# Interface mutations in a minibinder against a Delftia LexA family protein

The site on this LexA family protein from Delftia posed a problem of mixed chemistry: nonpolar side chains lay among charged residues and exposed backbone groups. A binder covering such a surface must compensate for the water it strips from polar atoms.

Target sequence: MSADAAALQRQLPQGTRRYPLLGLQQAGGRSAEDAMGDADDEQFLGIEVASDNASPRAFFVRLEDNAMAPEIREGDRVLIDPALTPRPGDCVLATDCRQQSILRKYRVRGLDKAGAEIFELVPLNEDHPTLCSDEQALQLRGTVVEHRRRLQAR

Starting minibinder, 88 residues: SRKLTEEQVENALEILELFKEFMGYDIDPEKIDKISTDTTVKEVFEFLVRIVEKYPELKNDPHLIYLVRSLKGGGEDYSEILRRLFRR

Predicted complex (target, then binder):
Amino acid sequence: MSADAAALQRQLPQGTRRYPLLGLQQAGGRSAEDAMGDADDEQFLGIEVASDNASPRAFFVRLEDNAMAPEIREGDRVLIDPALTPRPGDCVLATDCRQQSILRKYRVRGLDKAGAEIFELVPLNEDHPTLCSDEQALQLRGTVVEHRRRLQAR
Amino acid sequence: SRKLTEEQVENALEILELFKEFMGYDIDPEKIDKISTDTTVKEVFEFLVRIVEKYPELKNDPHLIYLVRSLKGGGEDYSEILRRLFRR
């Protein structure tokens, strides 16, 4: 397909962009293992259109747990911007030392001996643990910039 | 190997241009421009292997993961190529 044909098929309202939609764990390290697995695992694939205020690197994640309930619930979608440095209180996508993807509030706790920030990943749901960067390897993957919830399942 | 559909070509071009234009990776634009409905899935995976060998951080990039999953299927076995692509 020529570049002209591709551009015509991507005609969207001005100020919007197509972003891939992935499942929560697909967006983390476990997704590499899924990519080598069964070809029929397509239930979390999609494209969602959103404002292009987020970077072209952004992507949607569908939540698979309730760690951020009641604000963000299982099944909700959030737009993750890897180019946006989080501020304290922002919601972030991260991976832990076991390659598990998690969504949490970002909280700064100070500096370690090497001068790097110590941060916590704090759930809103008390049934989930707060994780601290000085207790395990935590990798920030991006900041949540948009939240979507379908209120009608019909 | 199965050839790409029009939708798969569109997705591949969009993601490869994102890597090249917005993320600044050195990817041969002539090879991107050759991607068409005559291109096979295996050829795209081999191209991705070369890119990831040069830029290993892309193994965990959500757009790369989306592209790979969108191309899999059709009963053809890509396990050897994908093992090379996602080697830890």

All structures and changes in binding were predicted, and none was measured. Each candidate was made by mutating the working design, meaning the best binder up to that point.

## 1. p.Glu14Tyr

The mutation p.Glu14Tyr replaced a helix 1 glutamate that formed a salt bridge with target Arg18. Per the model, binding moved downward relative to the working design. Tyr14 hydrogen-bonded to the Arg18 backbone instead, and binder Asn60 lost its backbone hydrogen bond to target Arg141. The new bond probably did not repay these losses.

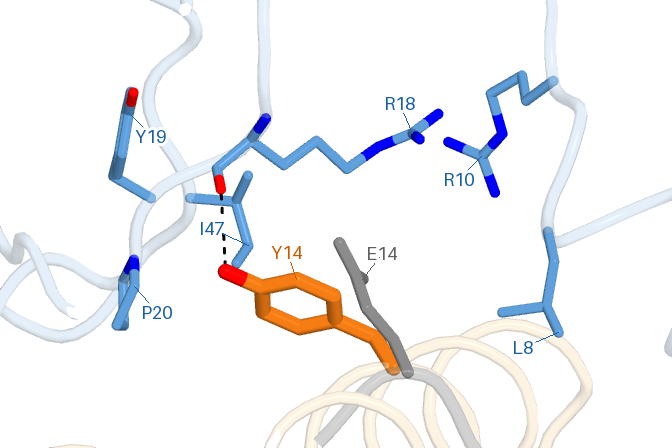
The p.Glu14Tyr site near target Arg18 and Pro20, with the old side chain gray, the new one orange and target residues blue. The close-ups each come from a single predicted structure, whose polar contacts are dashed; the text follows the consensus of the predictions, so the two can differ.

## 2. p.Met23Leu + p.His63Phe

Binder Met23 rested against target Arg57, while binder His63 touched target Pro20 and Arg57 and hydrogen-bonded to the Ala58 backbone. Against the working design, p.Met23Leu + p.His63Phe lost heavily on predicted affinity. No reliable complex emerged. Phenylalanine cannot make the histidine's hydrogen bond, but either mutation could have been responsible.

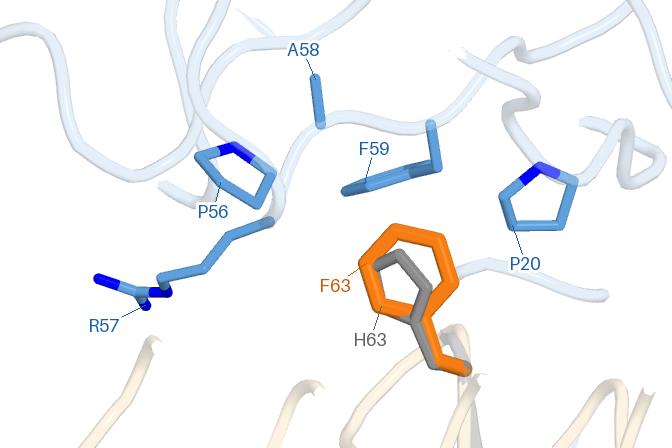
The p.His63Phe mutation, laid onto the earlier design's pose, with target Pro20, Arg57 and Ala58.

## 3. p.Leu18Phe

Leu18, in binder helix 1, lay against target Pro56. Computed affinity after p.Leu18Phe was sharply reduced. The binder could not be placed with confidence, possibly because the larger, rigid ring did not fit beside this target loop.

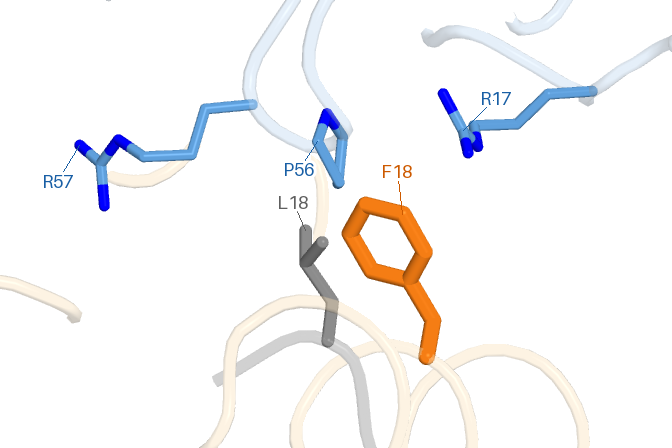
The p.Leu18Phe mutation beside target Pro56 and Arg57.

## 4. p.Glu14Tyr + p.Phe86Leu

Binder Glu14 paired with target Arg18, and Phe86 in helix 6 covered target Ala32 and Ala35. Applied to the working design, p.Glu14Tyr + p.Phe86Leu strongly disfavored modelled binding. The arrangement of the complex was uncertain. Since p.Glu14Tyr alone had cost less, shrinking Phe86 probably added to the damage.

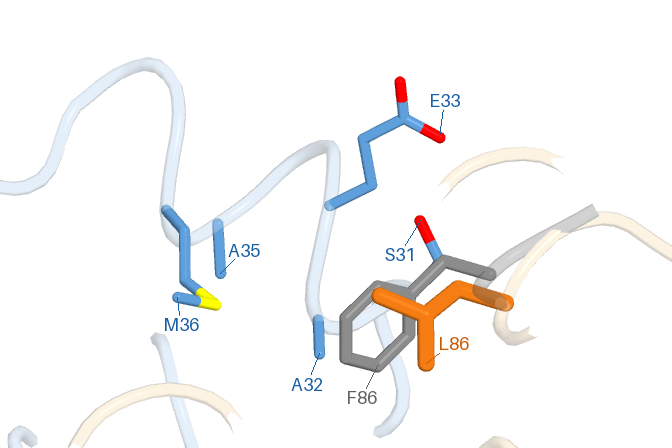
The p.Phe86Leu mutation with target Ala32, Ala35 and Met36.

## 5. p.Tyr66Phe

Tyr66, in binder helix 5, sat on target Pro20, Leu22, Leu45 and Ile47. Relative to the working design, p.Tyr66Phe strengthened the predicted association and was carried forward. Phe66 kept those contacts and added target Gly46, while binder Glu10 reached target Leu8. This nonpolar patch likely preferred a ring without a hydroxyl, which is costly to remove from water.

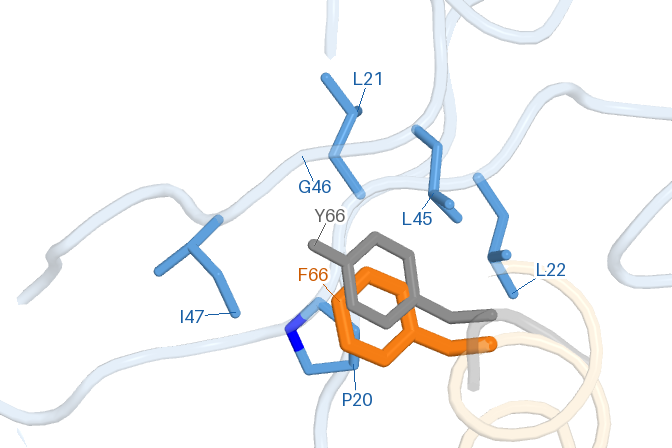
The p.Tyr66Phe mutation among target Pro20, Leu22, Leu45 and Ile47.

## 6. p.Glu10Ile

Glu10, in binder helix 1, now touched target Leu8 and Arg18, forming a salt bridge with the latter. Per the model, binding after p.Glu10Ile moved steeply upward, and this candidate became the working design. Ile10 retained only the Leu8 contact, and binder Ile65 met target Leu22. A hydrophobic partner for Leu8 apparently outweighed the salt bridge, perhaps because binder Glu14 could still pair with Arg18.

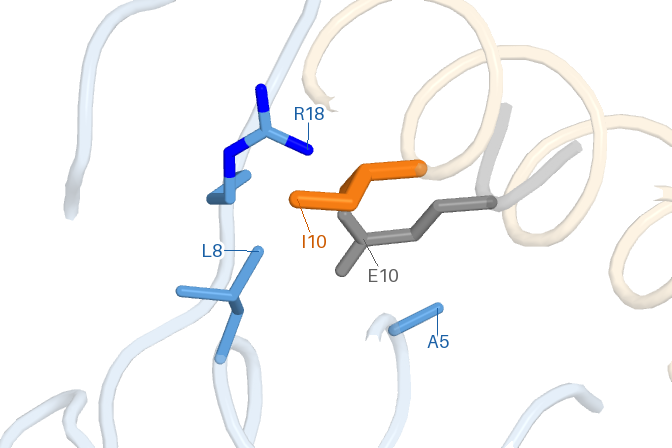
The p.Glu10Ile mutation near target Ala5, Leu8 and Arg18.

## 7. p.His63Tyr

His63, in binder helix 5, lay against target Pro20 and Arg57 and bonded to the Ala58 backbone. Against the working design, the p.His63Tyr variant lost by a wide margin on computed affinity. It gave no dependable bound structure. The longer tyrosine probably could not reproduce the histidine's fit and hydrogen-bond geometry.

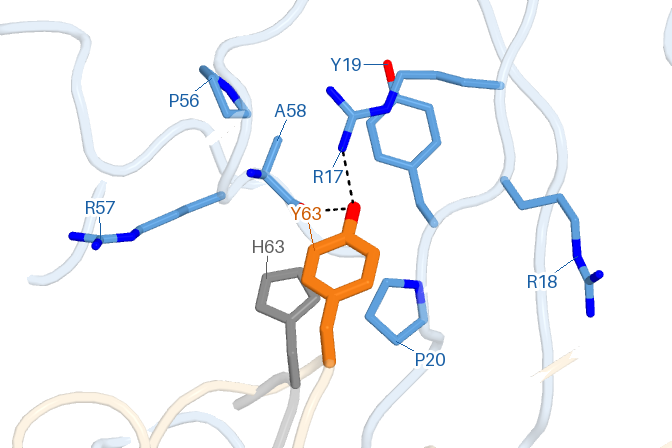
The p.His63Tyr mutation with target Pro20, Arg57 and Ala58.

## 8. p.Leu13Tyr

Leu13, in binder helix 1, contacted target Ala5. Predicted affinity after p.Leu13Tyr was essentially unchanged, so leucine stayed. Tyr13 touched the same alanine, suggesting that the extra ring surface found little else to cover.

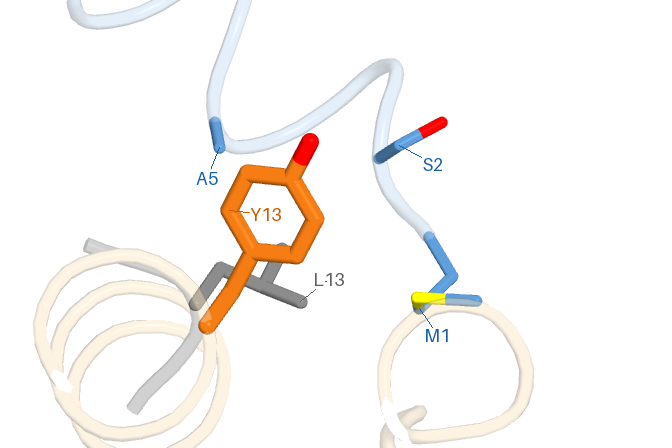
The p.Leu13Tyr mutation near target Met1, Ser2 and Ala5.

## 9. p.Phe66Tyr

Binder Phe66 covered target Pro20, Leu22, Leu45, Gly46 and Ile47. Applied to the working design, the reversion p.Phe66Tyr disfavored modelled binding. Tyr66 touched the same residues, and binder Arg69 gained packing against target Asp41, so the contacts did not explain the decline. A penalty for burying the hydroxyl remained plausible.

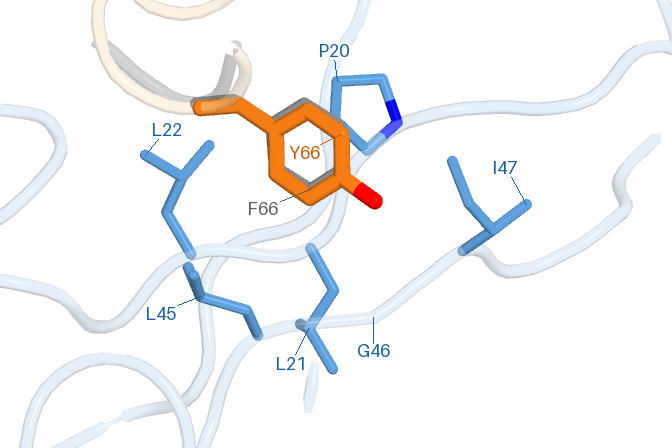
The p.Phe66Tyr mutation among target Pro20, Leu22, Leu45 and Ile47.

## 10. p.Ile10Glu + p.Phe66Ile

Binder Ile10 touched target Leu8, and binder Phe66 occupied the nonpolar patch around target Leu22 and Leu45. Relative to the working design, p.Ile10Glu + p.Phe66Ile greatly weakened the predicted association. No trustworthy placement was obtained. Undoing the earlier gain at position 10 probably contributed, and the effect of Ile66 could not be separated.

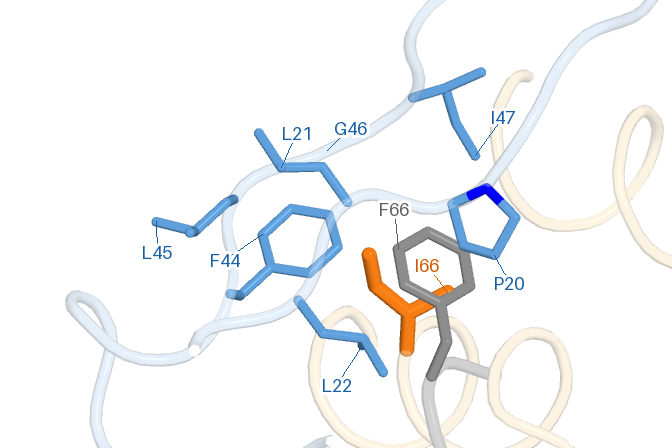
The p.Phe66Ile mutation with target Pro20, Leu22, Leu45 and Ile47.

## 11. p.Ile10Val

The mutation p.Ile10Val shortened the binder side chain resting on target Leu8. Per the model, binding moved neither clearly up nor down, and isoleucine was retained. Val10 still reached Leu8, so a smaller branched hydrophobic residue seemed sufficient.

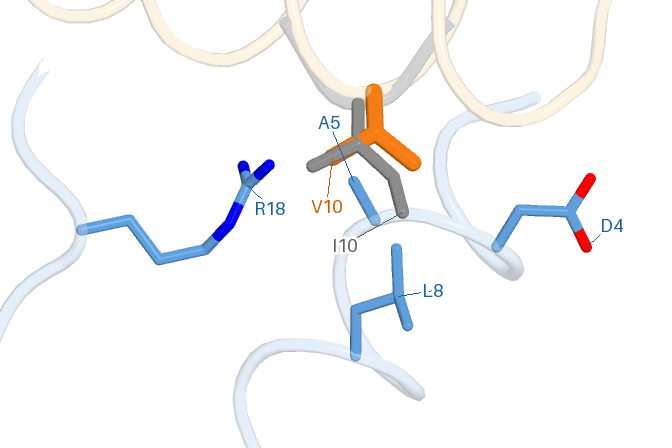
The p.Ile10Val mutation near target Ala5, Leu8 and Arg18.

## 12. p.Ser70Pro

Ser70, in binder helix 5, only grazed target Leu45. Against the working design, the p.Ser70Pro variant lost heavily on expected affinity. Pro70 nevertheless packed against Leu45, and binder Pro62 gained contact with target Leu22. Proline lacks the amide hydrogen used in helical bonding and may have strained this central interface helix.

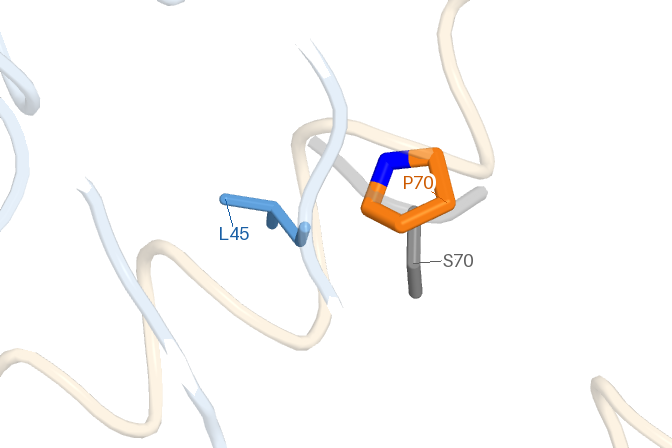
The p.Ser70Pro mutation beside target Leu45.

## 13. p.Leu13Lys + p.Arg69Leu

Binder Leu13 touched target Ala5. Arg69, in helix 5, lay along target Gln26 and Leu45, bonded to the Asp34 backbone and formed a salt bridge with Asp41. Computed affinity after p.Leu13Lys + p.Arg69Leu improved, and both mutations entered the working design.

Lys13 made no persistent target contact, while Leu69 packed against target Gln26, Ala35 and Leu45. Leucine may have covered this surface at a lower desolvation cost than arginine, and lysine may have suited an exposed position, but neither mutation was tested alone.

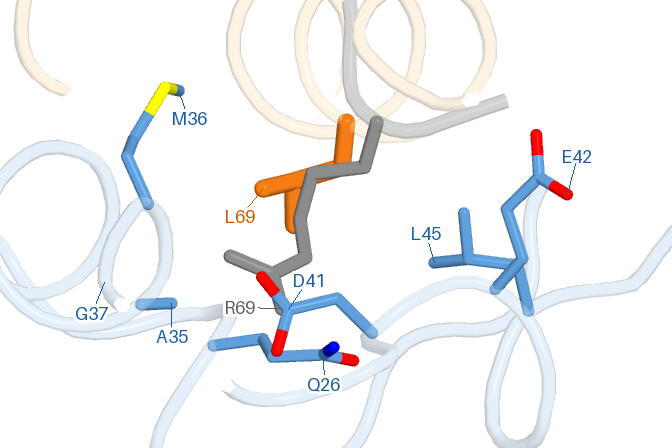
The p.Arg69Leu mutation among target Gln26, Ala35, Asp41 and Leu45.

## 14. p.His63Ser + p.Lys72Trp

Binder His63 engaged target Pro20, Arg57 and Ala58, while Lys72, further along helix 5, touched target Ala35. Applied to the working design, p.His63Ser + p.Lys72Trp strongly disfavored predicted binding. The binding mode was unresolved. Serine was probably too short to replace histidine, although the bulky tryptophan could also have interfered.

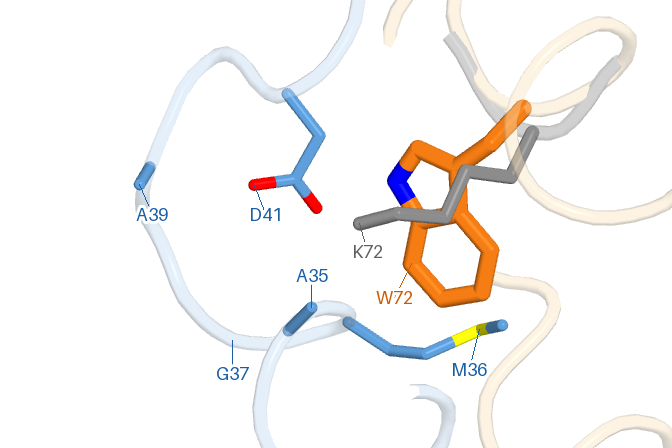
The p.Lys72Trp mutation, laid onto the earlier design's pose, with target Ala35, Met36 and Gly37.

## 15. p.Ile65Thr

Ile65, in binder helix 5, leaned on target Leu22. Relative to the working design, p.Ile65Thr did not appreciably alter the modelled association and was not adopted. Thr65 kept the contact, perhaps through its similarly branched shape, although binder Phe86 lost touch with target Met36.

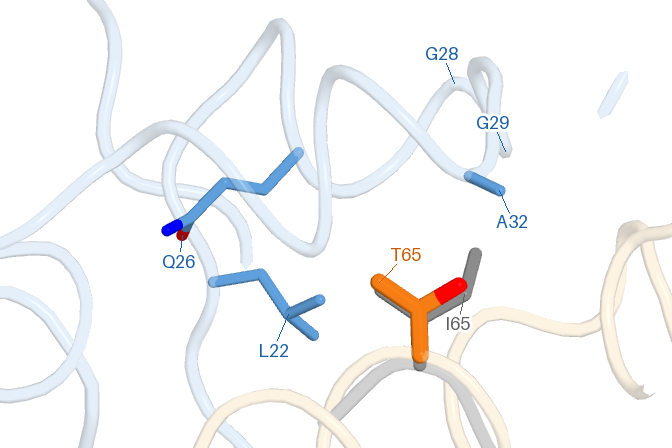
The p.Ile65Thr mutation near target Leu22 and Gln26.

## 16. p.Phe66Val

The ring of binder Phe66 spanned target Pro20, Leu22, Leu45, Gly46 and Ile47. Per the model, binding after p.Phe66Val moved far downward. Val66 reached only Pro20 and Leu22. Binder Asn11 also lost its hydrogen bond to target Arg18, and binder Phe22 its contact with target Arg57. Valine appeared too small to bridge the patch, which may have loosened the wider interface.

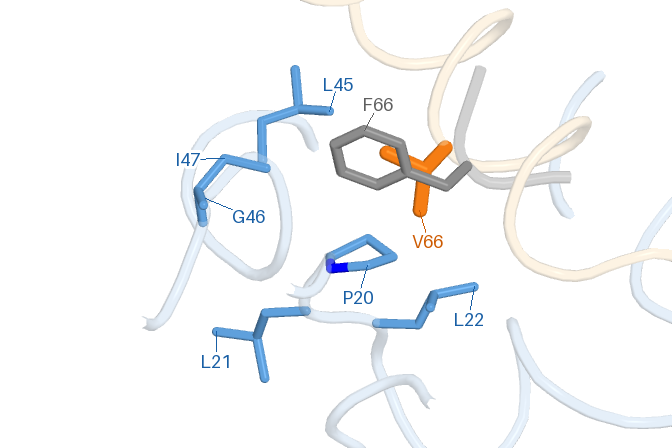
The p.Phe66Val mutation among target Pro20, Leu22, Leu45 and Ile47.

## 17. p.Lys72Gln

Binder Lys72 rested on target Ala35. Against the working design, the p.Lys72Gln variant roughly tied on predicted affinity, so lysine stayed. Gln72 hydrogen-bonded to the Ala35 backbone, while binder Phe86 lost contact with target Met36. A positive charge seemed unnecessary here.

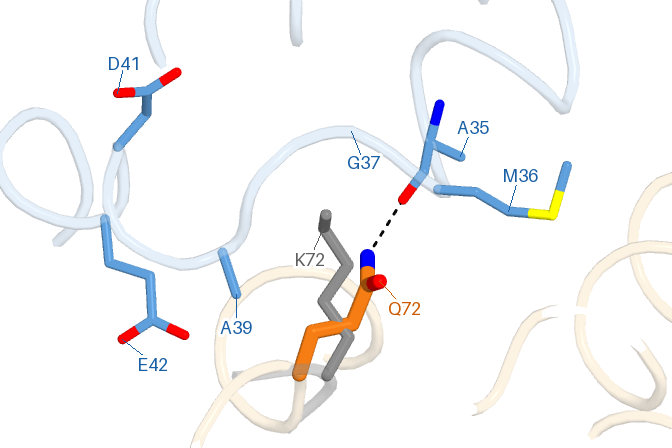
The p.Lys72Gln mutation with target Ala35, Met36 and Gly37.

## 18. p.Glu6Arg

Glu6, in binder helix 1, had no lasting contact with the target. Computed affinity after p.Glu6Arg was about the same, and the mutation was not kept. Arg6 also found no stable partner, which likely explained the indifference to charge reversal.

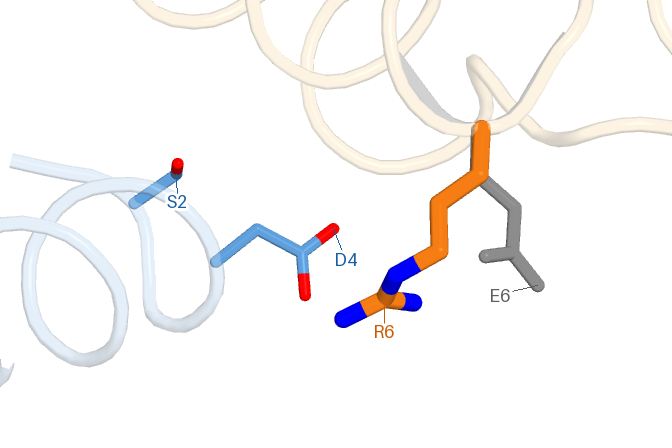
The p.Glu6Arg mutation with target Ser2 and Asp4.

## Final design and target preferences

The best design was candidate 13, which carried p.Glu10Ile + p.Leu13Lys + p.Tyr66Phe + p.Arg69Leu. Its predicted binding was far better than that of the start, and its interface was modelled with confidence.

Final sequence: SRKLTEEQVINAKEILELFKEFMGYDIDPEKIDKISTDTTVKEVFEFLVRIVEKYPELKNDPHLIFLVLSLKGGGEDYSEILRRLFRR

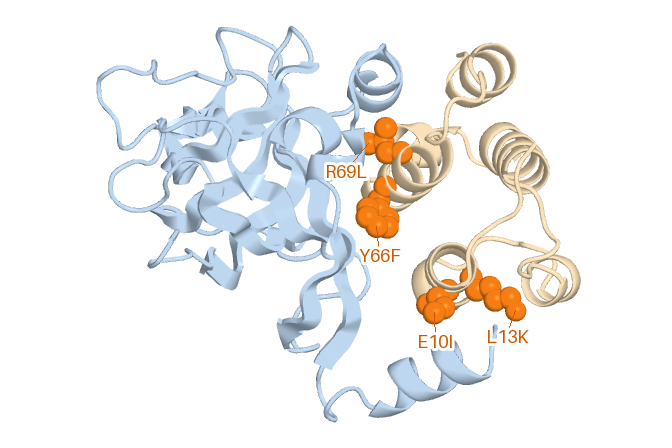
The whole final complex, with the target pale blue, the binder pale orange and side chains that differ from the start as orange spheres.

In binder helix 5, the predictions favored phenylalanine at position 66, large and nonpolar enough to span target Pro20, Leu22, Leu45 and Ile47. They also favored histidine at 63, bonded to the target Ala58 backbone; every candidate lacking it fared far worse. Leucine at 69 was favored in combination with lysine at 13.

In helix 1, the predictions favored a branched hydrophobic residue at 10, which touched target Leu8 when introduced and Ala5 in the final complex. Glutamate was preferred at 14, engaging target Arg18 alongside binder Asn11, and leucine at 18 against target Pro56. Support for Phe86 in helix 6 was less direct. Binder positions 6, 13, 65 and 72 tolerated the single mutations tried.

The predictions argued against glutamate at 10, aromatic replacements at 14 and 18, tyrosine at 63, a hydroxyl or a small side chain at 66, and proline at 70.